The target was ribosome-binding factor A from Borreliaceae.

Target sequence: MYKNIKKFKLESFIAQEIGNLIVSGGIKDPRIHSFLTVVKVEFSKDLINAKVFMGSIKEGASLDNAVKALNNAKGFIQSQIIKRIKVRSTPKLLFVKDDSLSKSFYVNKLIEGLNTTREN

Starting nanobody, numbered sequentially along the chain: QVQLVESGGGLVQAGGSLRLSCTASGRTSSLNAMAWFRQAPGKEREFLATVNLISGSTYYMDSVKGRFTISRDKGKNTVYLQMDSLKPEDTAVYYCTARSGAYPPIYYWGQGTQVTVSS

All structures and binding outcomes described here were computed, and none was measured.

The first candidate carried phenylalanine in place of the nanobody's Tyr107, in CDR3, and was predicted to be helpful. Tyrosine had packed against the target's Phe35 and Ile57 and hydrogen-bonded to its Thr37. Phenylalanine gave up the bond but kept the packing, suggesting that this greasy site suited the ring better without a hydroxyl. This candidate became the baseline.

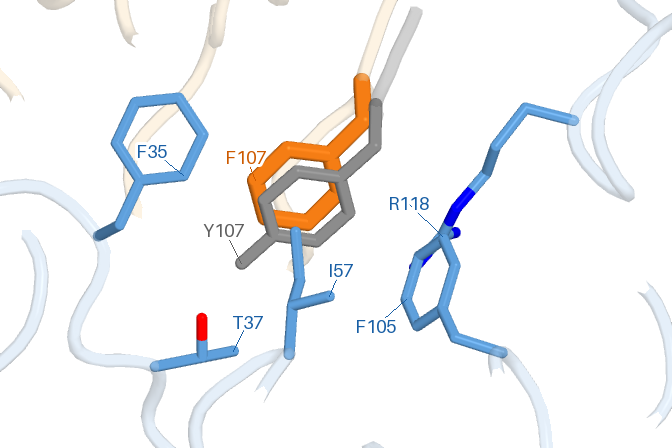
Phenylalanine (orange) in place of Tyr107 (gray), with target Phe35, Thr37 and Ile57 (blue). Here and below, any dashes link polar atoms that lie close in one sampled model; the discussion ignores those that don't recur across predictions.

Isoleucine in place of Ala35 in CDR1, together with valine in place of Tyr103 in CDR3, was predicted to be very harmful, and no reliable complex emerged. Ala35 had rested on target Phe35. Tyr103 had covered target Ala15, Gln16 and Val38 and hydrogen-bonded to the Val39 backbone. Crowding at the first site or lost reach at the second could have been responsible.

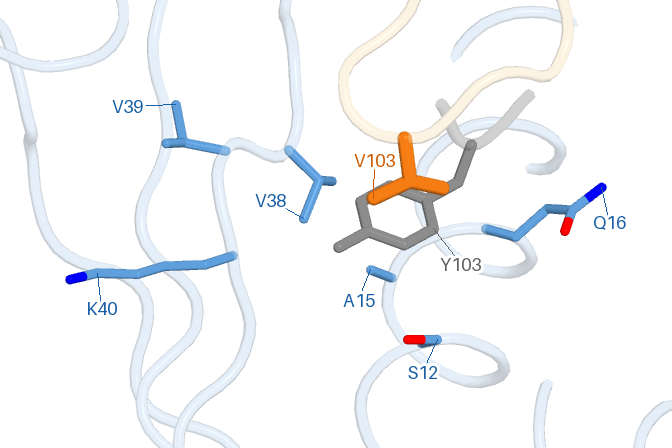
Valine in place of Tyr103, with target Ala15, Gln16, Val38 and Val39.

Valine in place of Tyr103 was next paired with proline in place of Tyr59 in CDR2. This too was predicted to be very harmful, with no dependable binding mode. Tyr59 had packed on target His33 and hydrogen-bonded to target Ser62, and proline may also have distorted its strand. The shared valine was a suspect in both candidates but had not been isolated.

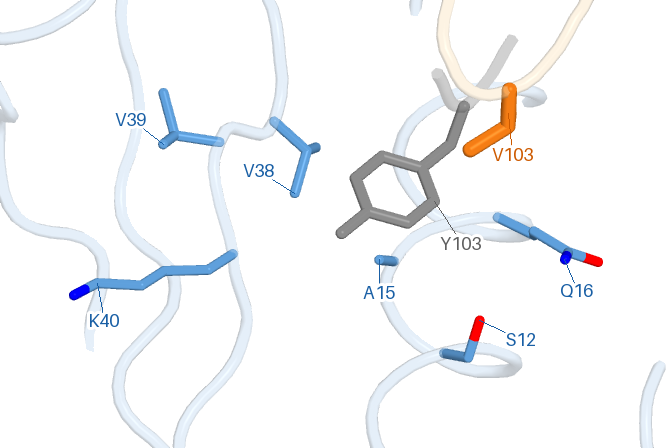
Valine in place of Tyr103, laid onto the baseline pose, with target Ala15, Gln16 and Val38.

Threonine in place of Met34 in CDR1 was predicted to be harmless, with no appreciable gain. Both residues only grazed target Phe35, so this side chain probably contributed little to the interface. The baseline was unchanged.

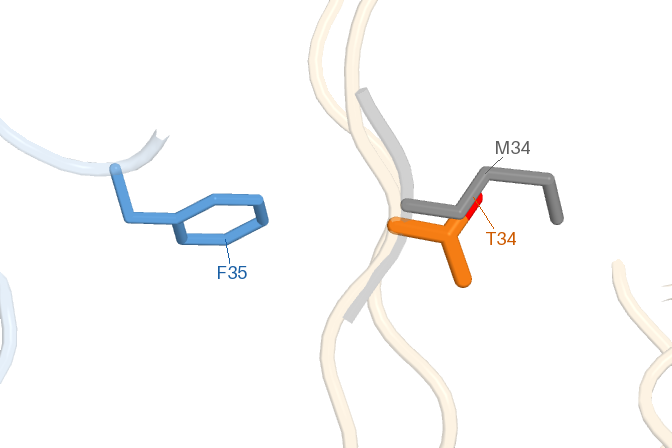
Threonine in place of Met34, with target Phe35.

A candidate with phenylalanine in place of Thr50 in CDR2 and valine in place of Ala98 in CDR3 was predicted to be severely harmful. The new ring pressed on target His33, Ser34 and Phe35, which threonine had only brushed, while position 98 lost its faint contact with Phe35. The nanobody's Phe37 came away from Phe35, and its Phe47 and Tyr59 from His33. The added bulk may have propped the surfaces apart.

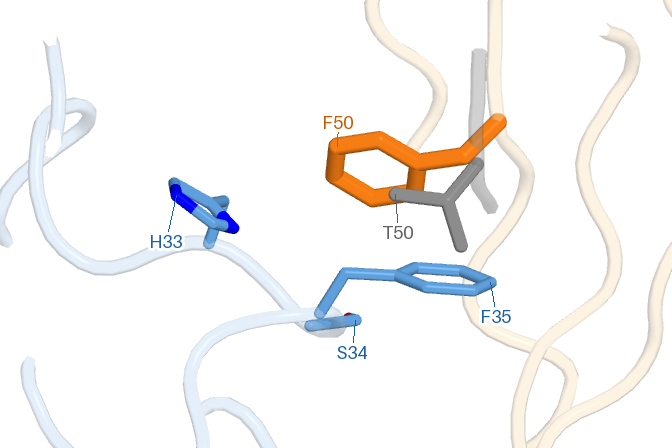
Phenylalanine in place of Thr50, with target His33, Ser34 and Phe35.

Two CDR2 mutations, threonine in place of Ser55 and isoleucine in place of Tyr59, were together predicted to be harmful. Position 55 stayed peripheral, near target Ser24. Isoleucine packed on target Pro30 and His33 but could not reproduce the hydrogen bond to Ser62, and the nanobody's Phe37 lost target Phe35. Those losses may have outweighed the new packing.

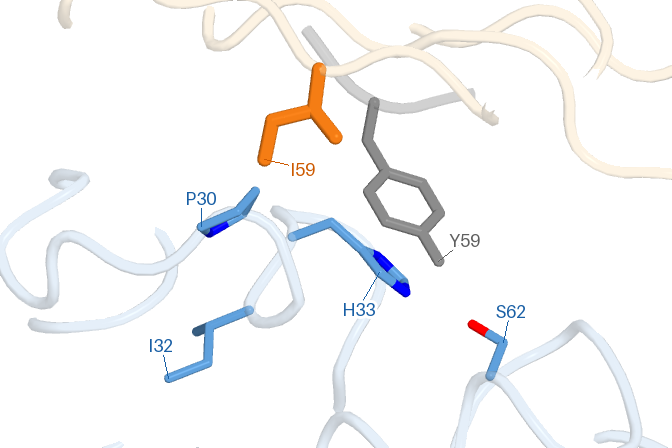
Isoleucine in place of Tyr59, with target Pro30, His33 and Ser62.

Serine in place of Ala35, combined with asparagine in place of Ser55, was predicted to be very harmful. Asparagine, like the serine before it, hardly reached target Ser24 and Gly25. Position 35 lost its packing on target Phe35, as did the nanobody's Ala33 and Phe37, and its Phe47 left target His33. A hydroxyl in the nonpolar cradle around Phe35 was a plausible cause, though it was not tested alone.

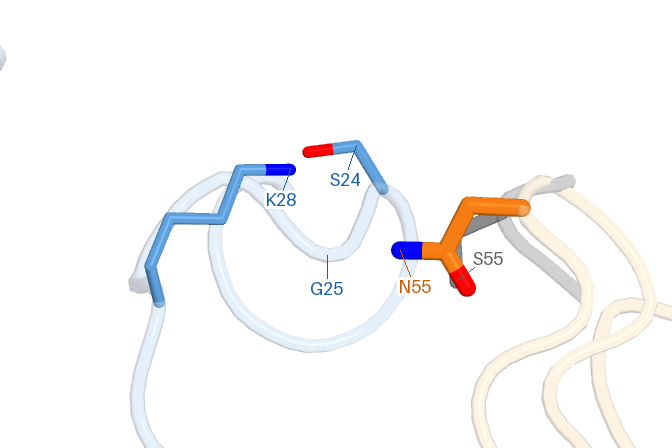
Asparagine in place of Ser55, with target Ser24 and Gly25.

The next candidate, with threonine in place of Ser55 and lysine in place of Pro105 in CDR3, was predicted to be harmful. Position 55 remained marginal, and lysine packed on target Thr37 as proline had, but the nanobody shifted. The hydrogen bond to target Ser34 passed from its Asn52 to its Thr50, and its Phe47 met target Glu59. Proline's rigid ring may have been holding CDR3 in shape.

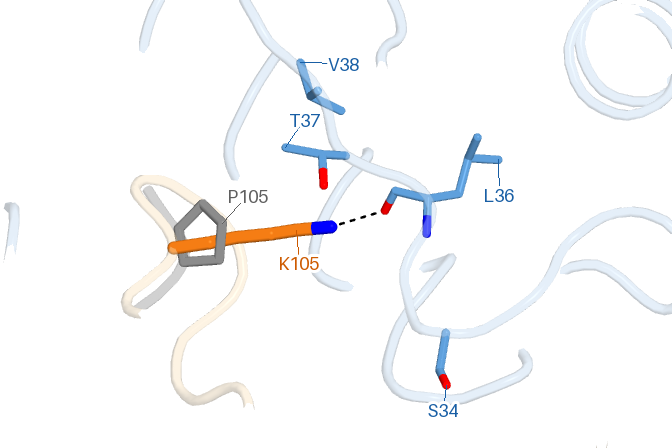
Lysine in place of Pro105, with target Leu36, Thr37 and Val38.

Leucine in place of Arg99 and tryptophan in place of Tyr103, both in CDR3, were predicted to be highly harmful and yielded no credible complex. Arg99 had packed on target Phe35 and hydrogen-bonded to the backbone of target Ser34 and Leu36, bonds that a leucine side chain could not make. The larger ring at 103 may also have fitted poorly, but the effects could not be separated.

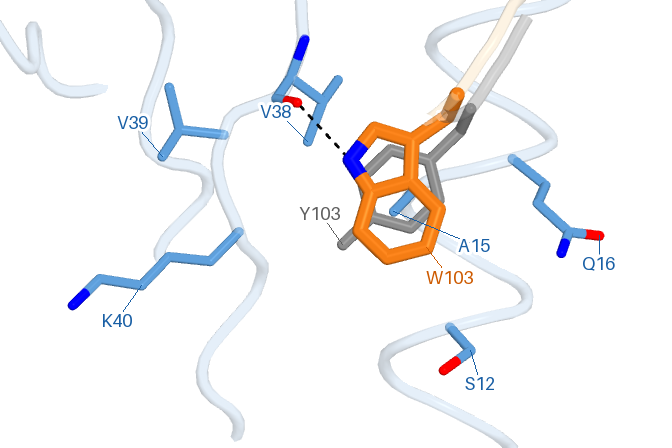
Tryptophan in place of Tyr103, with target Ala15, Gln16, Val38 and Val39.

On its own, leucine in place of Asn52 in CDR2 was predicted to be harmful. Asparagine had hydrogen-bonded to target Ser34 and the Val23 backbone, whereas leucine merely packed against both. The nanobody's Thr50 picked up a bond to Ser34 and its Arg99 reached Val23, but its Phe37 lost target Phe35. A bulky, nonpolar group appeared ill suited to this polar spot.

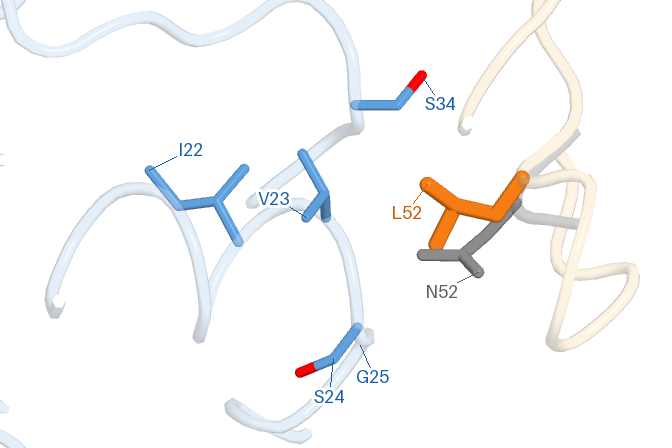
Leucine in place of Asn52, with target Val23 and Ser34.

Valine in place of Ala33 in CDR1, along with serine in place of Thr50, was also predicted to be harmful. Valine added target Ser34 to alanine's contact with Phe35, while serine lost threonine's light touch on that loop. The nanobody moved, and its Phe47 and Met61 left target His33 and Ser62, respectively. The close fit here may not have tolerated redistributed bulk.

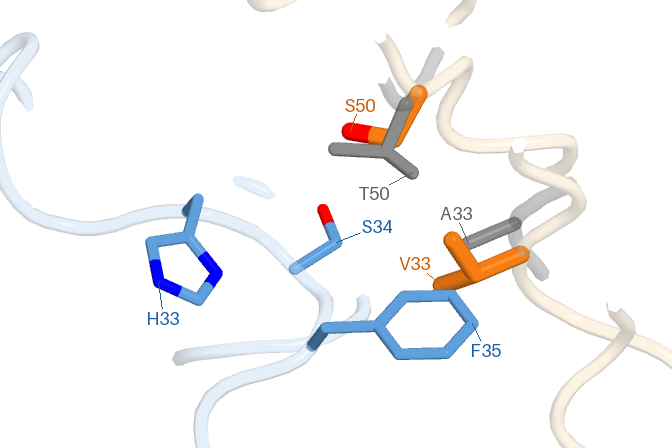
Valine in place of Ala33 and serine in place of Thr50, with target His33, Ser34 and Phe35.

Valine in place of Asn32 in CDR1 and alanine in place of Ser55 were jointly predicted to be helpful. Valine packed on target Val23, as asparagine had, and the nanobody's Arg99 now joined it there. Alanine still only skimmed target Ser24 and Gly25. A nonpolar partner probably suited Val23 better than an amide, although neither mutation was isolated. Both entered the baseline.

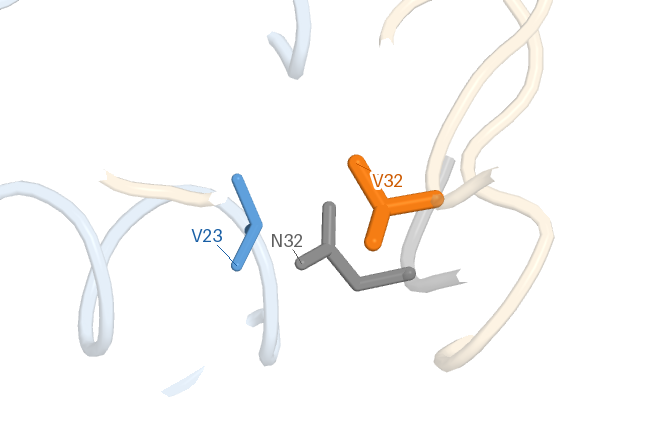
Valine in place of Asn32, with target Val23.

Restoring serine in place of Ala55, with alanine in place of Ser100 in CDR3, was predicted to be harmless but no better. Position 55 stayed at the rim near target Ser24, and position 100 made no consistent contact with either side chain. This hinted that Val32 had mattered more than Ala55 in the preceding gain. The baseline was retained.

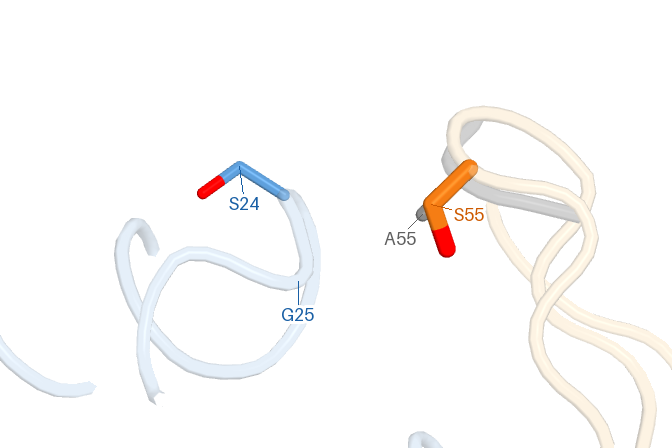
Serine in place of Ala55, with target Ser24 and Gly25.

Methionine in place of Pro105 was predicted to be very harmful. It still packed on target Thr37, but the nanobody was displaced, its Asn52 losing the bond to target Ser34 and its Arg99 the contact with target Val23. A similar displacement had accompanied lysine, suggesting that proline's compactness or rigidity mattered more than simply touching Thr37.

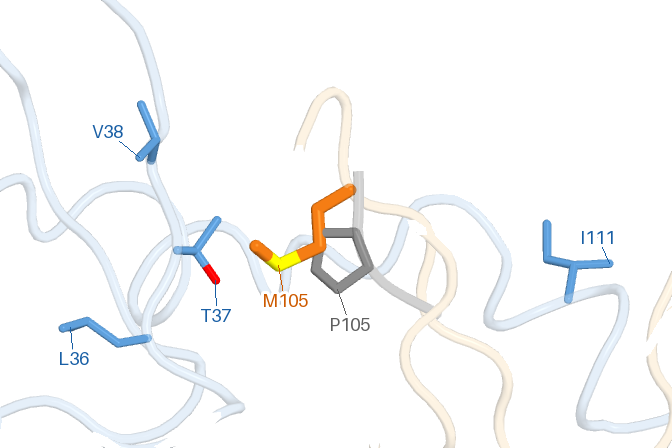
Methionine in place of Pro105, with target Leu36, Thr37 and Val38.

A candidate with glycine in place of Asn52 and alanine in place of Ser100 was predicted to be helpful. Glycine gave up the bond to target Val23 but hydrogen-bonded to target Ser34 through its own backbone, while position 100 remained out of contact. The nanobody's Thr50 gained a bond to Ser34 and packing on target Phe35, and its Phe47 formed a backbone-to-backbone bond with target Lys58. Unlike leucine, glycine may have let the surfaces settle closer, although a contribution from Ala100 could not be excluded. Both mutations were carried into the baseline.

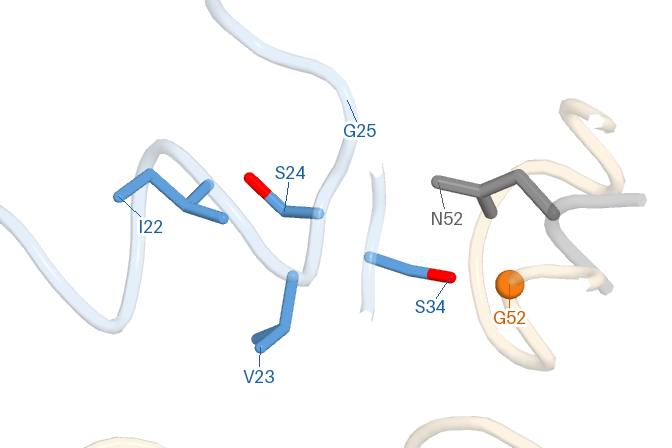
Glycine in place of Asn52, with target Val23 and Ser34.

Tyrosine in place of Arg99 was predicted to be severely harmful, leaving no trustworthy pose. Arginine had packed on target Val23 and Phe35 while bonding to the backbone of Ser34 and Leu36. A stiff ring with one hydroxyl presumably could not replace its flexible stem and multiple hydrogen-bond donors.

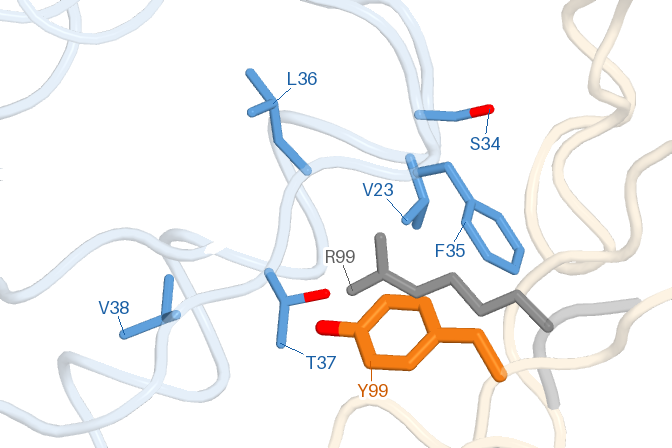
Tyrosine in place of Arg99, with target Val23, Ser34, Phe35 and Leu36.

Isoleucine in place of Tyr103 was predicted to be very harmful. It kept contact with target Ala15 and Val38 but lost Gln16. The nanobody shifted and made a few new contacts, while its Phe47 lost target His33, Glu59 and the backbone bond to Lys58. Given the valine and tryptophan candidates as well, this site appeared to need tyrosine's particular length and shape.

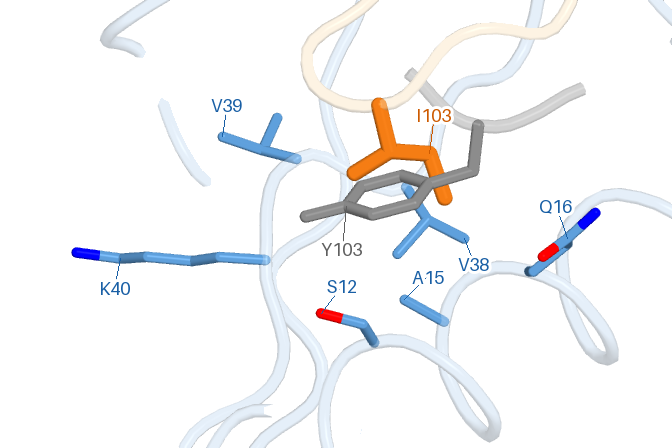
Isoleucine in place of Tyr103, with target Ala15, Gln16 and Val38.

Together, arginine in place of Tyr59 and leucine in place of Phe107 were predicted to be highly harmful. Arginine kept target His33 but lost target Arg31, whose like charge may have repelled it. Leucine kept target Phe35 but no longer reached Ile57. The pose changed, weakening the contacts of the nanobody's Phe37 and Phe47. Either lost ring could have been responsible.

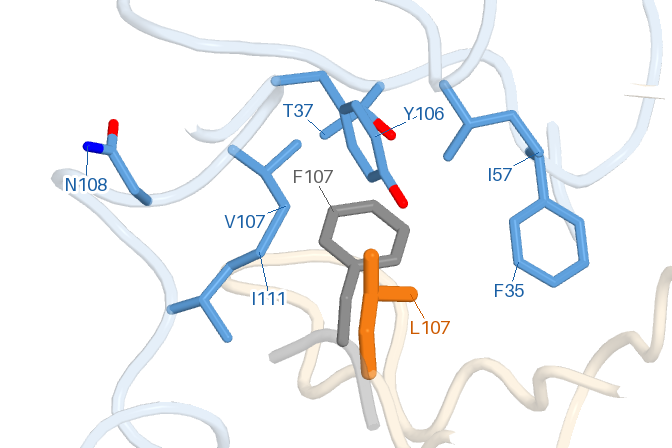
Leucine in place of Phe107, with target Phe35, Thr37 and Ile57.

Serine in place of Arg99 was predicted to be very harmful. It still touched target Phe35 but lost Val23 and both bonds to the target backbone, probably because it was too short. The bonds from the nanobody's Thr50 and Gly52 to target Ser34, and from its Phe47 to target Lys58, also disappeared, suggesting that arginine had steadied the wider interface.

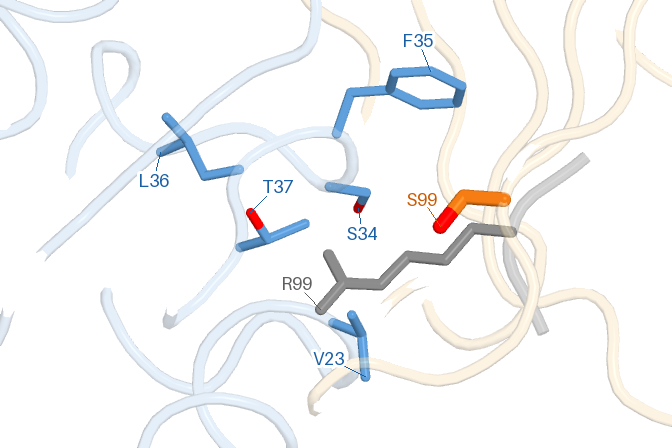
Serine in place of Arg99, with target Val23, Ser34, Phe35 and Leu36.

The best design therefore carried Val32, Gly52, Ala55, Ala100 and Phe107. It was predicted to bind far better than the starting nanobody, with a confidently modelled interface.

Final sequence: QVQLVESGGGLVQAGGSLRLSCTASGRTSSLVAMAWFRQAPGKEREFLATVGLIAGSTYYMDSVKGRFTISRDKGKNTVYLQMDSLKPEDTAVYYCTARAGAYPPIFYWGQGTQVTVSS

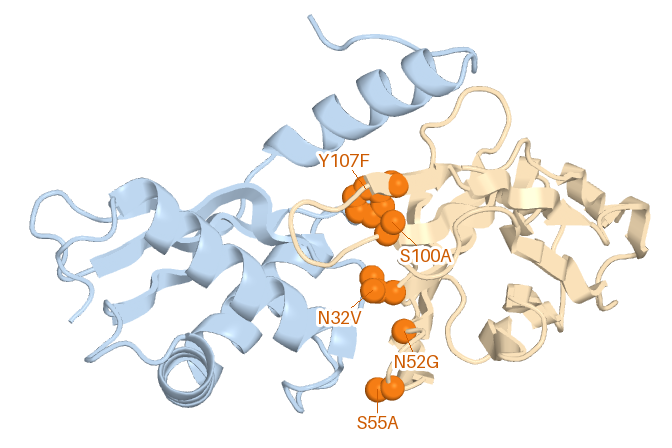
The final complex, with the target in pale blue, the nanobody in pale orange and side chains that differ from the start as orange spheres.

Overall, the predictions favored a binder built around the target loop from His33 to Leu36. Target Phe35 was best enclosed by the nanobody's small Ala33 and Ala35, its Thr50 and Thr97, and the rings of its Phe37 and Phe107, both of which also reached target Ile57. Arginine at 99 secured the loop's backbone, and Thr50 and Gly52 bonded to target Ser34. Around this core, the predictions favored tyrosine at 103 over target Ala15, Gln16 and Val38, proline at 105 on target Thr37, a nonpolar residue at 32 on target Val23, and the rings of Phe47 and Tyr59 on target His33. Nanobody positions 34, 55 and 100 appeared more permissive. The predictions disfavored replacing Arg99, Tyr103 or Pro105 and putting leucine at 52. Less certainly, since these mutations came in pairs, they also disfavored extra bulk at 33, 35 or 50, a polar group at 35, and loss of the rings at 59 and 107.